Side-chain changes in a minibinder directed at a uracil-DNA glycosylase-like protein

The target is a bacterial protein containing a uracil-DNA glycosylase-like domain. Its site is largely helical, joining a stretch near the amino terminus to a later helix in which charged and nonpolar side chains lie side by side. All structures and outcomes here are computational predictions, not laboratory measurements.

Target sequence: MKIHPFVEAVASLQFEDCFNPYSDRCEVHDRRDAPRRRAAALSAMLRRAAQEPVDAIWIGRDLGYRGGRRTGLALTDDVHMTHHARRWNLDLSEERPTKGSAVSERTAAVIWKMLEHIDARIFLWNVFPLHPHDAGDPFSNRQHNARERRAGEELLRQLIVLLRPARIIAIGNDAAAAVHRITDSVPVICVRHPSYGGQTQFEGQIAELYGHFAGTDSLF

Starting sequence of the 68-residue binder: DDDDDDDDDDDDEDFLEALYGFLSKFTVQLYANMDDDSNSEDKVAYQAAQSIAEAIYILRAQLESRSS

Predicted structure:
């Protein structure tokens, strides 16, 4: 049950108009112990992933208010928490941090549609691992600023040391730029972000990278 | 005797983990506050802290593989 020191470093971050799912509690949606649940889940996954080099890290930009803000898991909404845990031989079926009905996120649904057909050791992350929001609107998404980006980039550099990925799949140009600022030694592949009309292109690029489950010989 | 032996191994791993955790947080703060105008002393301090954190991580990983 010990929180991983990397996760403690993430939990220690504080920025204006920014929700830290590993230390902050949402009064509207969270169970009383939600920050601890999110930190413990991430710590457990990180310890499992660090046992051997991972095949890839897939990196988005930020946590969304419908997805990773709630779950503490990058590119993962309430609906996919248990699927995420199973990829690391963990059971989170009783560990959802939020109350009420499960909430889905469109980006997460596309990611997990692809992941259900991929057997590789893939760790999901973001350039900025917190949820930046507009002032006075905690359930909005804003772009992270340069200071937030630099904090996230150093954390990502540390994560690359921990996980020793064979490659990084950057989801969108902003993620790719951040990864290129912190490493020259790990191959980086940029794919189209699935939002705003990018879903088909994203799916095609992932299918090409991970073989043929959507190609000439099989379907999802 | 069981407590003494187990406590010593756990104490070393716990100390290295705590030191890594401090350096991890410290390097994040250094790098986040660095900008294009940062002086060479700040960059050297960051690089030193980063290198020490990585070394501690490696040492702790070797202790875990031997003590488990």
């Amino acid at each position: 049950m010990k929180i991983h020191p990397f996760v403690e470093a993430v939990a220690s971050l504080q920025f204006e108009d920014c929700f830290n799912p590993y230390s902050d509690r949402c009064e509207v949606h969270d169970r009383r112990d939600a920050p601890r649940r999110r930190a413990a889940a991430l710590s457990a996954m990180l310890r499992r992933a660090a046992q051997e080099p991972v095949d890839a890290i897939w990196i988005g930009r930020d946590l969304g208010y419908r997805g990773g803000r709630r779950t503490g898991l990058a590119l993962t909404d309430d609906v996919h928490m248990t699927h995420h845990a199973r990829r690391w031989n963990l059971d989170l079926s009783e560990e959802r941090p939020t109350k009420g009905s499960a909430v889905s996120e469109r980006t997460a649904a596309v990611i997990w549609k692809m992941l259900e057909h991929i057997d590789a050791r893939i760790f999901l992350w973001n350039v900025f691992p917190l949820h930046p929001h507009d002032a006075g609107d905690p359930f909005s998404n804003r772009q992270h600023n340069a200071r937030e980006r630099r904090a996230g980039e150093e954390l990502l550099r540390q994560l690359i040391v921990l996980l020793r990925p064979a490659r990084i799949i950057a989801i969108g140009n902003d993620a790719a730029a951040a990864v290129h600022r912190i490493t020259d030694s790990v191959p980086v592949i940029c794919v189209r972000h699935p939002s705003y009309g990018g879903q088909t292109q994203f799916e095609g690029q992932i299918a090409e990278l991970y073989g043929h489950f959507a190609g000439t010989d099989s379907l999802f | 005797d069981d407590d003494d032996d187990d406590d010593d191994d756990d104490d070393d791993e716990d100390f290295l983990e705590a030191l890594y955790g401090f350096l991890s947080k410290f390097t994040v703060q250094l790098y986040a506050n660095m900008d294009d105008d940062s002086n060479s002393e700040d960059k050297v301090a960051y690089q030193a802290a980063q290198s020490i954190a990585e070394a501690i991580y490696i040492l702790r990983a070797q202790l875990e593989s031997r003590s488990s």

The binder's first helix initially lies across target Pro5, Ala9, Ala151 and Leu155, while its second meets target Glu154, Arg157, Val161 and Leu162. Each mutant is made from, and compared with, the best design so far, called the baseline.

(1) The predicted effect of p.Tyr31Phe with p.Tyr57Glu is to reduce binding. In the binder's first helix, Phe31 keeps the tyrosine's contact with target Glu154 but loses Arg150. In the second, Glu57 only grazes target Val161, whereas the ring rested against Leu162; a carboxylate plausibly suits this nonpolar patch poorly. The salt bridge from binder Asp14 to target Lys2 also disappears, and neither change is kept.

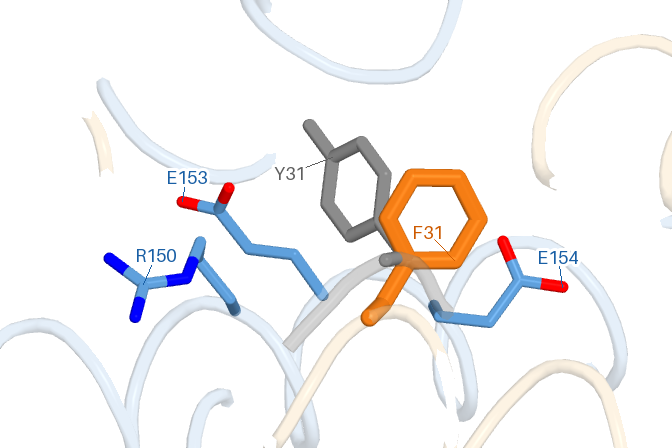
The p.Tyr31Phe change, with the old side chain in gray, the new in orange, and target Arg150, Glu153 and Glu154 in blue. Throughout, dashed lines are the polar contacts of just the one model drawn; some don't hold up in repeat predictions, and the text doesn't count them.

(2) Carrying p.Gln50Arg and p.Arg60Met, the modelled complex appears more stable than the baseline. Binder Arg50 lies against target Arg157 as the glutamine did, now bringing like charges together, while position 60, also in the second helix, has no steady contact in either form. Binder Tyr57 gains a hydrogen bond to the backbone of target Leu162, but the changed residues' own contacts do not explain the gain. Both changes enter the baseline.

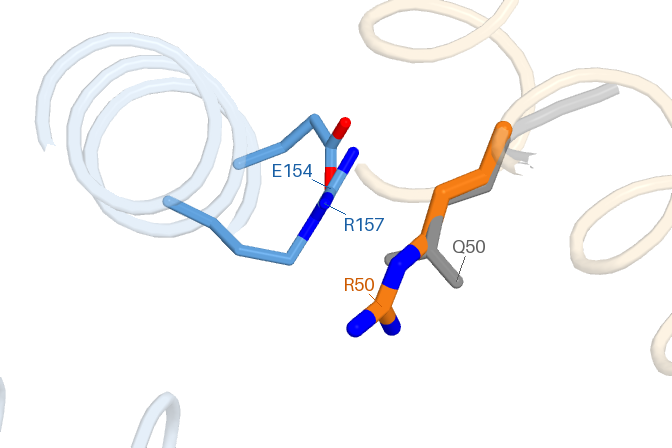
The p.Gln50Arg change beside target Glu154 and Arg157.

(3) The mutant combining p.Tyr20Val, p.Val28Leu and p.Tyr57Ala is expected to bind far less avidly, and cannot be placed reliably on the target. In the baseline, binder Tyr20 covers target Pro5, Val28 sits against target Ala151, Glu154 and Leu155, and Tyr57 meets target Val161 and Leu162. Removing the rings or crowding the valine's niche could each be responsible. The baseline stands.

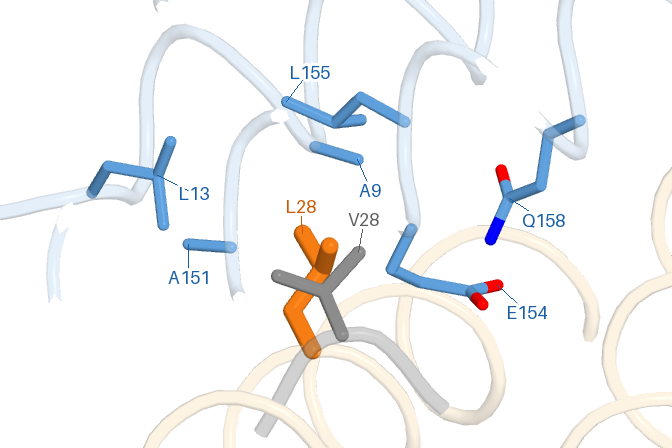
The p.Val28Leu change among target Ala9, Leu13, Ala151, Glu154, Leu155 and Gln158.

(4) What p.Tyr31Asp and p.Asn33Asp do to predicted binding is reduce it sharply, leaving no dependable arrangement of the complex. Binder Tyr31 had rested on target Arg150 and Glu154, and Asn33 had hydrogen-bonded to target Arg147. Although the arginines might seem to invite acids, Asp31 offers little packing surface and may be repelled by Glu154. Both changes are discarded.

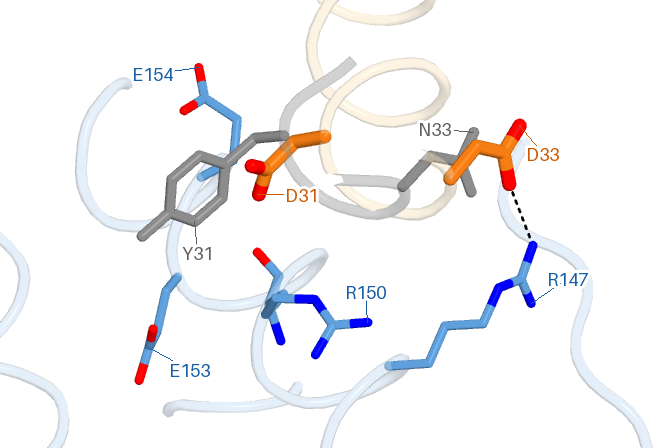
The p.Tyr31Asp and p.Asn33Asp changes with target Arg147, Arg150, Glu153 and Glu154.

(5) With p.Ser24Leu and p.Tyr31Arg, the computed complex appears more stable, and this mutant becomes the baseline. Binder position 24 trades hydrogen bonds to target Gln158 for packing against Phe6, Ala9 and Gln158. Binder Arg31 preserves the contacts with target Arg150 and Glu154, despite the nearby positive charges of Arg150 and Arg157. Burial of the leucine may outweigh the lost hydrogen bonds, although the two changes cannot be credited separately.

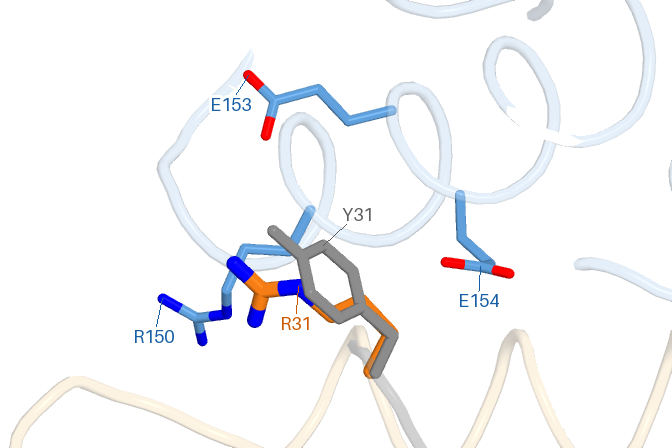
The p.Tyr31Arg change beside target Arg150, Glu153 and Glu154.

(6) The p.Lys25Arg, p.Arg50Gln mutant is predicted to bind much as the baseline does. In the first helix, Arg25 keeps the lysine's contacts with target Ala9 and Ser12 but loses Glu8. Binder Gln50 stays against target Arg157, without the like-charge pairing, and hydrogen-bonds to Glu154. Either both changes are tolerated or their effects cancel; neither is carried forward.

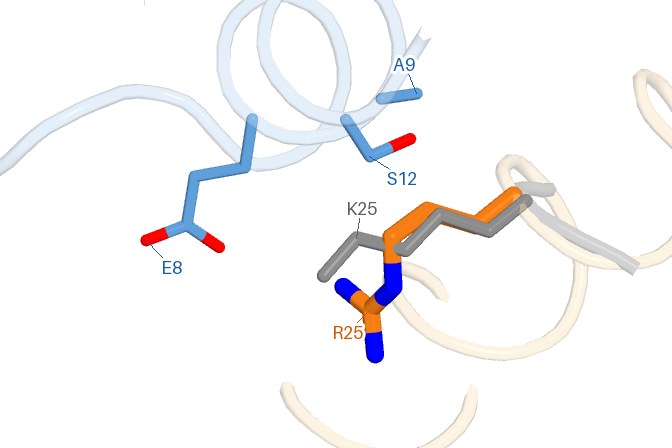
The p.Lys25Arg change with target Glu8, Ala9 and Ser12.

(7) Together, p.Val28Asn, p.Asn33Lys and p.Tyr57Trp greatly reduce predicted binding, and no trustworthy placement emerges. Explanations therefore rest on the old contacts. Binder Asn28 would put an amide where valine met target Ala151 and Leu155, Lys33 would replace a hydrogen bond to target Arg147 with a like charge, and Trp57 might be too bulky at target Val161 and Leu162. The baseline is unchanged.

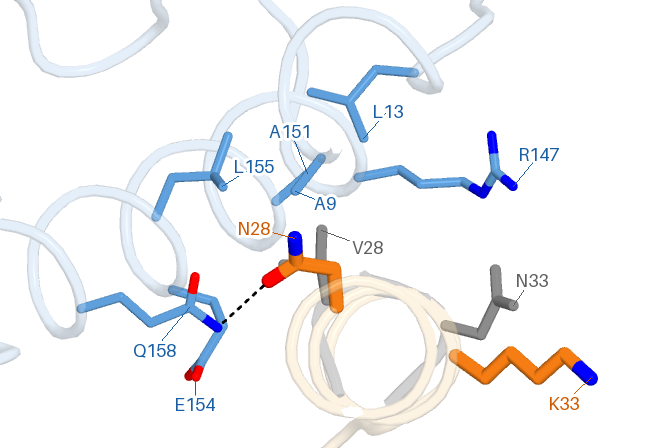
The p.Val28Asn and p.Asn33Lys changes amid target residues including Arg147, Ala151, Glu154 and Leu155.

(8) Bearing p.Lys25Ala and p.Glu64Asp, the modelled complex appears about as stable as the baseline, which is retained. Binder Ala25 still touches target Ala9 but no longer reaches Glu8 or Ser12, and position 64 in the second helix makes no lasting contact either way. The lysine's reach seems dispensable, although gains elsewhere, such as binder Leu24 meeting target Leu155, may compensate.

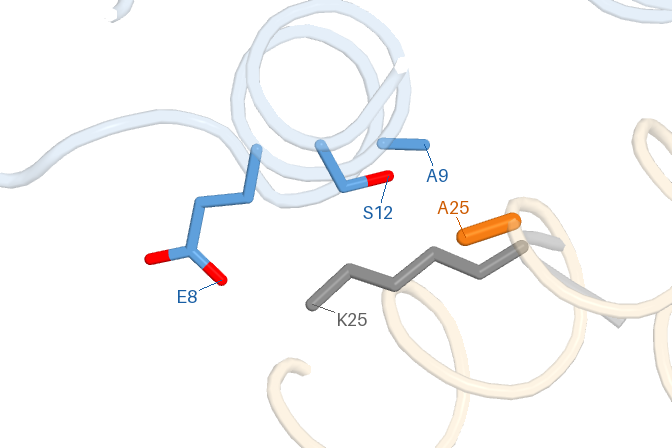
The p.Lys25Ala change with target Glu8, Ala9 and Ser12.

(9) The p.Tyr20Arg, p.Lys25Arg mutant is expected to bind far less avidly and is set aside. Binder Arg25 forms a salt bridge with target Glu8, but Arg20 merely brushes target His4 and Pro5, where the tyrosine lay against the proline. Because Arg25 appeared without net cost in mutant 6, the likelier cause is the loss of Tyr20, consistent with the favorable packing of aromatic rings against proline.

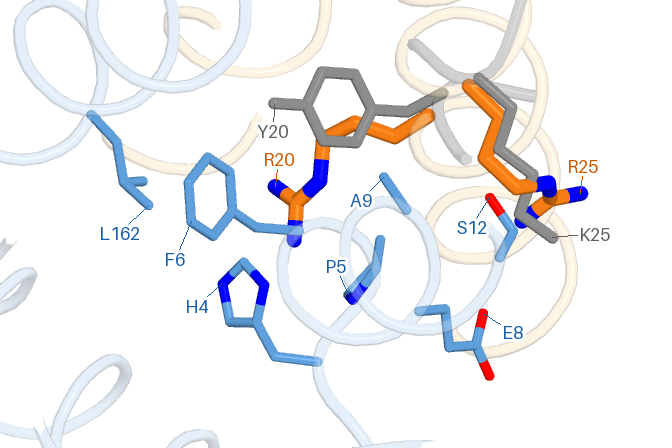
The p.Lys25Arg and p.Tyr20Arg changes with target residues including His4, Pro5, Glu8 and Ala9.

(10) The computed effect of p.Tyr46Leu, p.Ala48Thr and p.Tyr57Phe is to improve binding, and all three second-helix changes are adopted. Binder Leu46 gives up hydrogen bonds to target Glu154 and Arg157 and scarcely reaches the glutamate, while position 48 remains without steady contact. Phe57 covers target Val161 and Leu162 as tyrosine did, suggesting that the hydroxyl is unnecessary. In this design binder Arg50 forms a salt bridge with target Glu154, and Thr27 regains a hydrogen bond to target Gln158, so the benefit may be partly indirect.

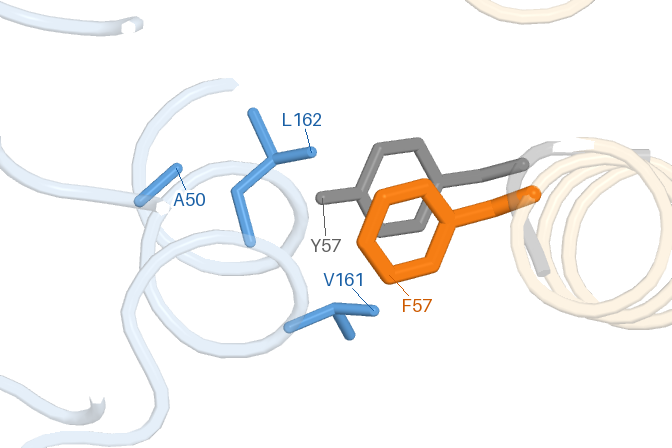
The p.Tyr57Phe change beside target Ala50, Val161 and Leu162.

(11) Carrying p.Asn33Arg, p.Arg50Glu and p.Phe57Val, the predicted complex appears less stable. Binder Arg33 loses the hydrogen bond to target Arg147. Reversing the charge at binder position 50 exchanges one conflict for another, since Glu50 pairs with target Arg157 but lies close to Glu154. Val57 still meets target Val161 and Leu162, presumably with less surface than the ring. None of the changes is kept.

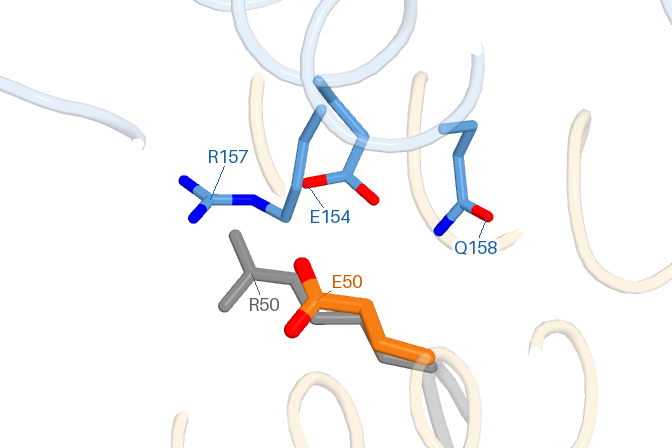
The p.Arg50Glu change with target Glu154, Arg157 and Gln158.

(12) The p.Leu24His, p.Thr27Lys mutant is predicted to bind far less avidly, and its position on the target is uncertain. Binder Leu24 had nestled against target Pro5, Phe6 and Gln158, while Thr27 touched target Glu154 and hydrogen-bonded to Gln158. A polar ring and a long charged chain may fit poorly in this closely packed part of the first helix. The baseline stands.

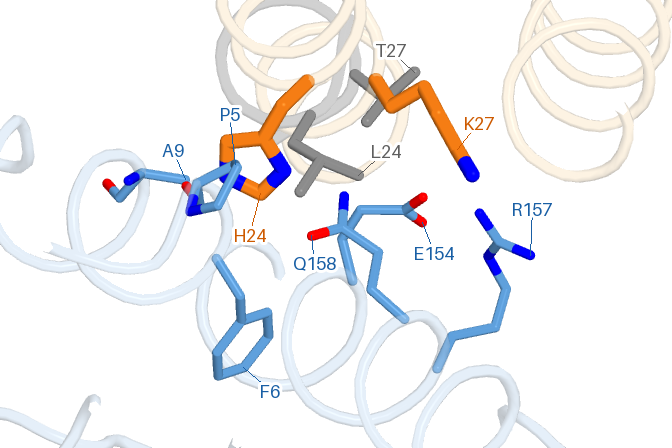
The p.Leu24His and p.Thr27Lys changes laid onto the earlier design's pose, with target Pro5, Phe6, Ala9, Glu154, Arg157 and Gln158.

(13) What p.Thr27Phe, p.Ala32Glu and p.Arg50Gln do to modelled binding is reduce it greatly. Binder Glu32 adds a salt bridge to target Arg147 and contact with Phe15. However, Phe27 loses the hydrogen bond to target Gln158 and hardly meets Glu154, and Gln50 replaces the salt bridge to that glutamate with a hydrogen bond. Read with mutant 12, this suggests that position 27 needs a small residue, though neither mutant isolates it. All three changes are dropped.

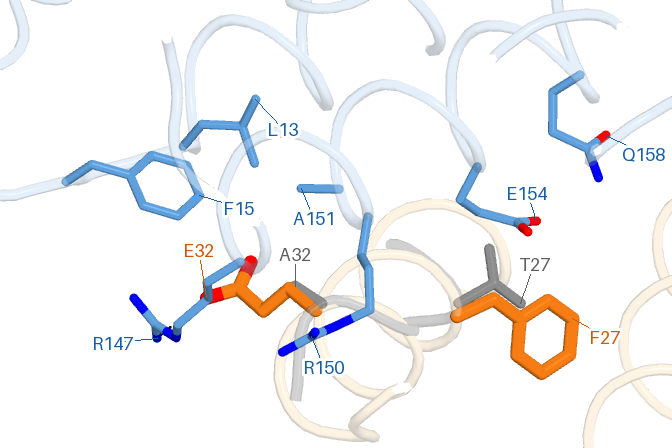
The p.Ala32Glu and p.Thr27Phe changes with target residues including Phe15, Arg147, Glu154 and Gln158.

(14) With p.Gln29Met and p.Asn39Ser, the computed complex appears about as stable as the baseline, which is retained. Binder Gln29 only skims target Leu13 and Arg147, and methionine only Arg147, while loop position 39 has no persistent contact. Their peripheral location probably accounts for the indifference.

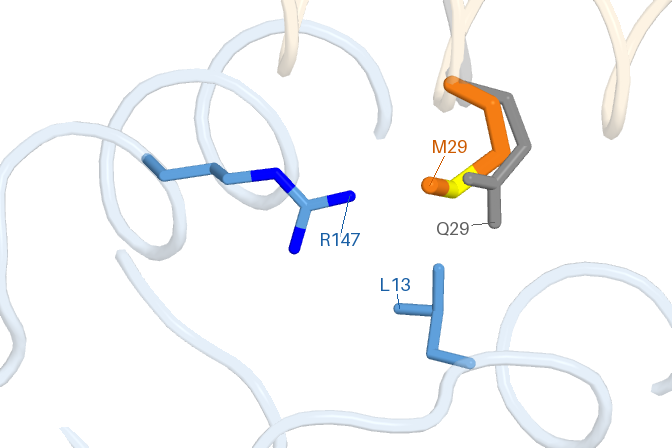
The p.Gln29Met change near target Leu13 and Arg147.

(15) The p.Arg31Phe, p.Leu46Tyr mutant is expected to bind less avidly and is not adopted. Binder Phe31 keeps the packing against target Arg150 and Glu154 without the like charge, and Tyr46 restores hydrogen bonds to target Glu154 and Arg157. Yet Glu154 loses its salt bridge with binder Arg50 and its contact with binder Thr27, so the tyrosine may compete with other partners for this glutamate.

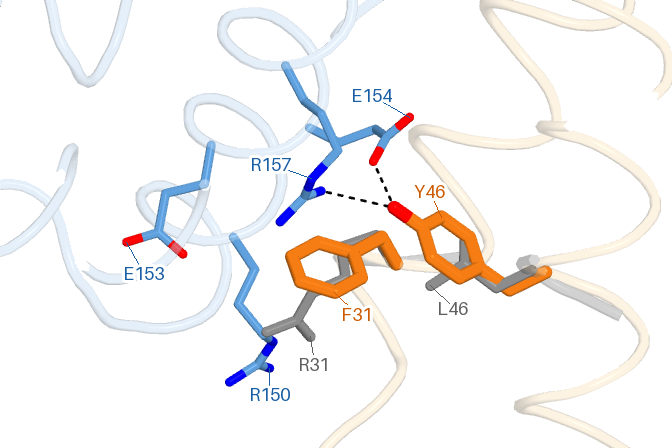
The p.Arg31Phe and p.Leu46Tyr changes with target Arg150, Glu153, Glu154 and Arg157.

The best design overall is mutant 10, which carries p.Ser24Leu, p.Tyr31Arg, p.Tyr46Leu, p.Ala48Thr, p.Gln50Arg, p.Tyr57Phe and p.Arg60Met. Its interface is modelled with confidence, and its predicted binding is far better than that of the starting design.

Final sequence: DDDDDDDDDDDDEDFLEALYGFLLKFTVQLRANMDDDSNSEDKVALQTARSIAEAIFILMAQLESRSS

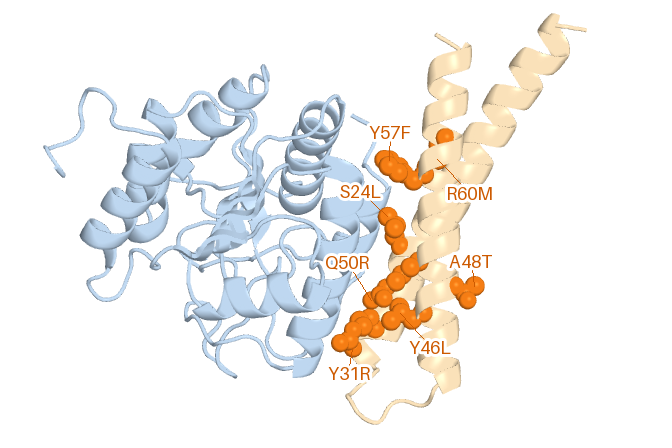
The whole final complex, with the target in pale blue, the binder in pale orange and side chains that differ from the start as orange spheres.

Because the changes came in groups, preferences at single positions remain inferences. The predictions favor a largely nonpolar face on the binder's first helix: aromatic Tyr20 on target Pro5, aliphatic Leu24 at target Pro5 and Phe6, and compact Val28 at target Ala151 and Leu155. Small polar residues accompany them, with Thr27 bonding to target Gln158 and Asn33 to target Arg147. On the second helix, they favor Phe57 over target Val161 and Leu162. Around target Glu154, the preferred combination is binder Arg31, Leu46 and Arg50, despite the target's neighboring arginines, while binder positions 25, 29, 39 and 64 appear permissive. The predictions disfavor charge or loss of the ring at binder positions 20 and 57, bulk at 27, larger or polar residues at 28, and charge at 33; a new salt bridge does not rescue any mutant that disturbs these positions.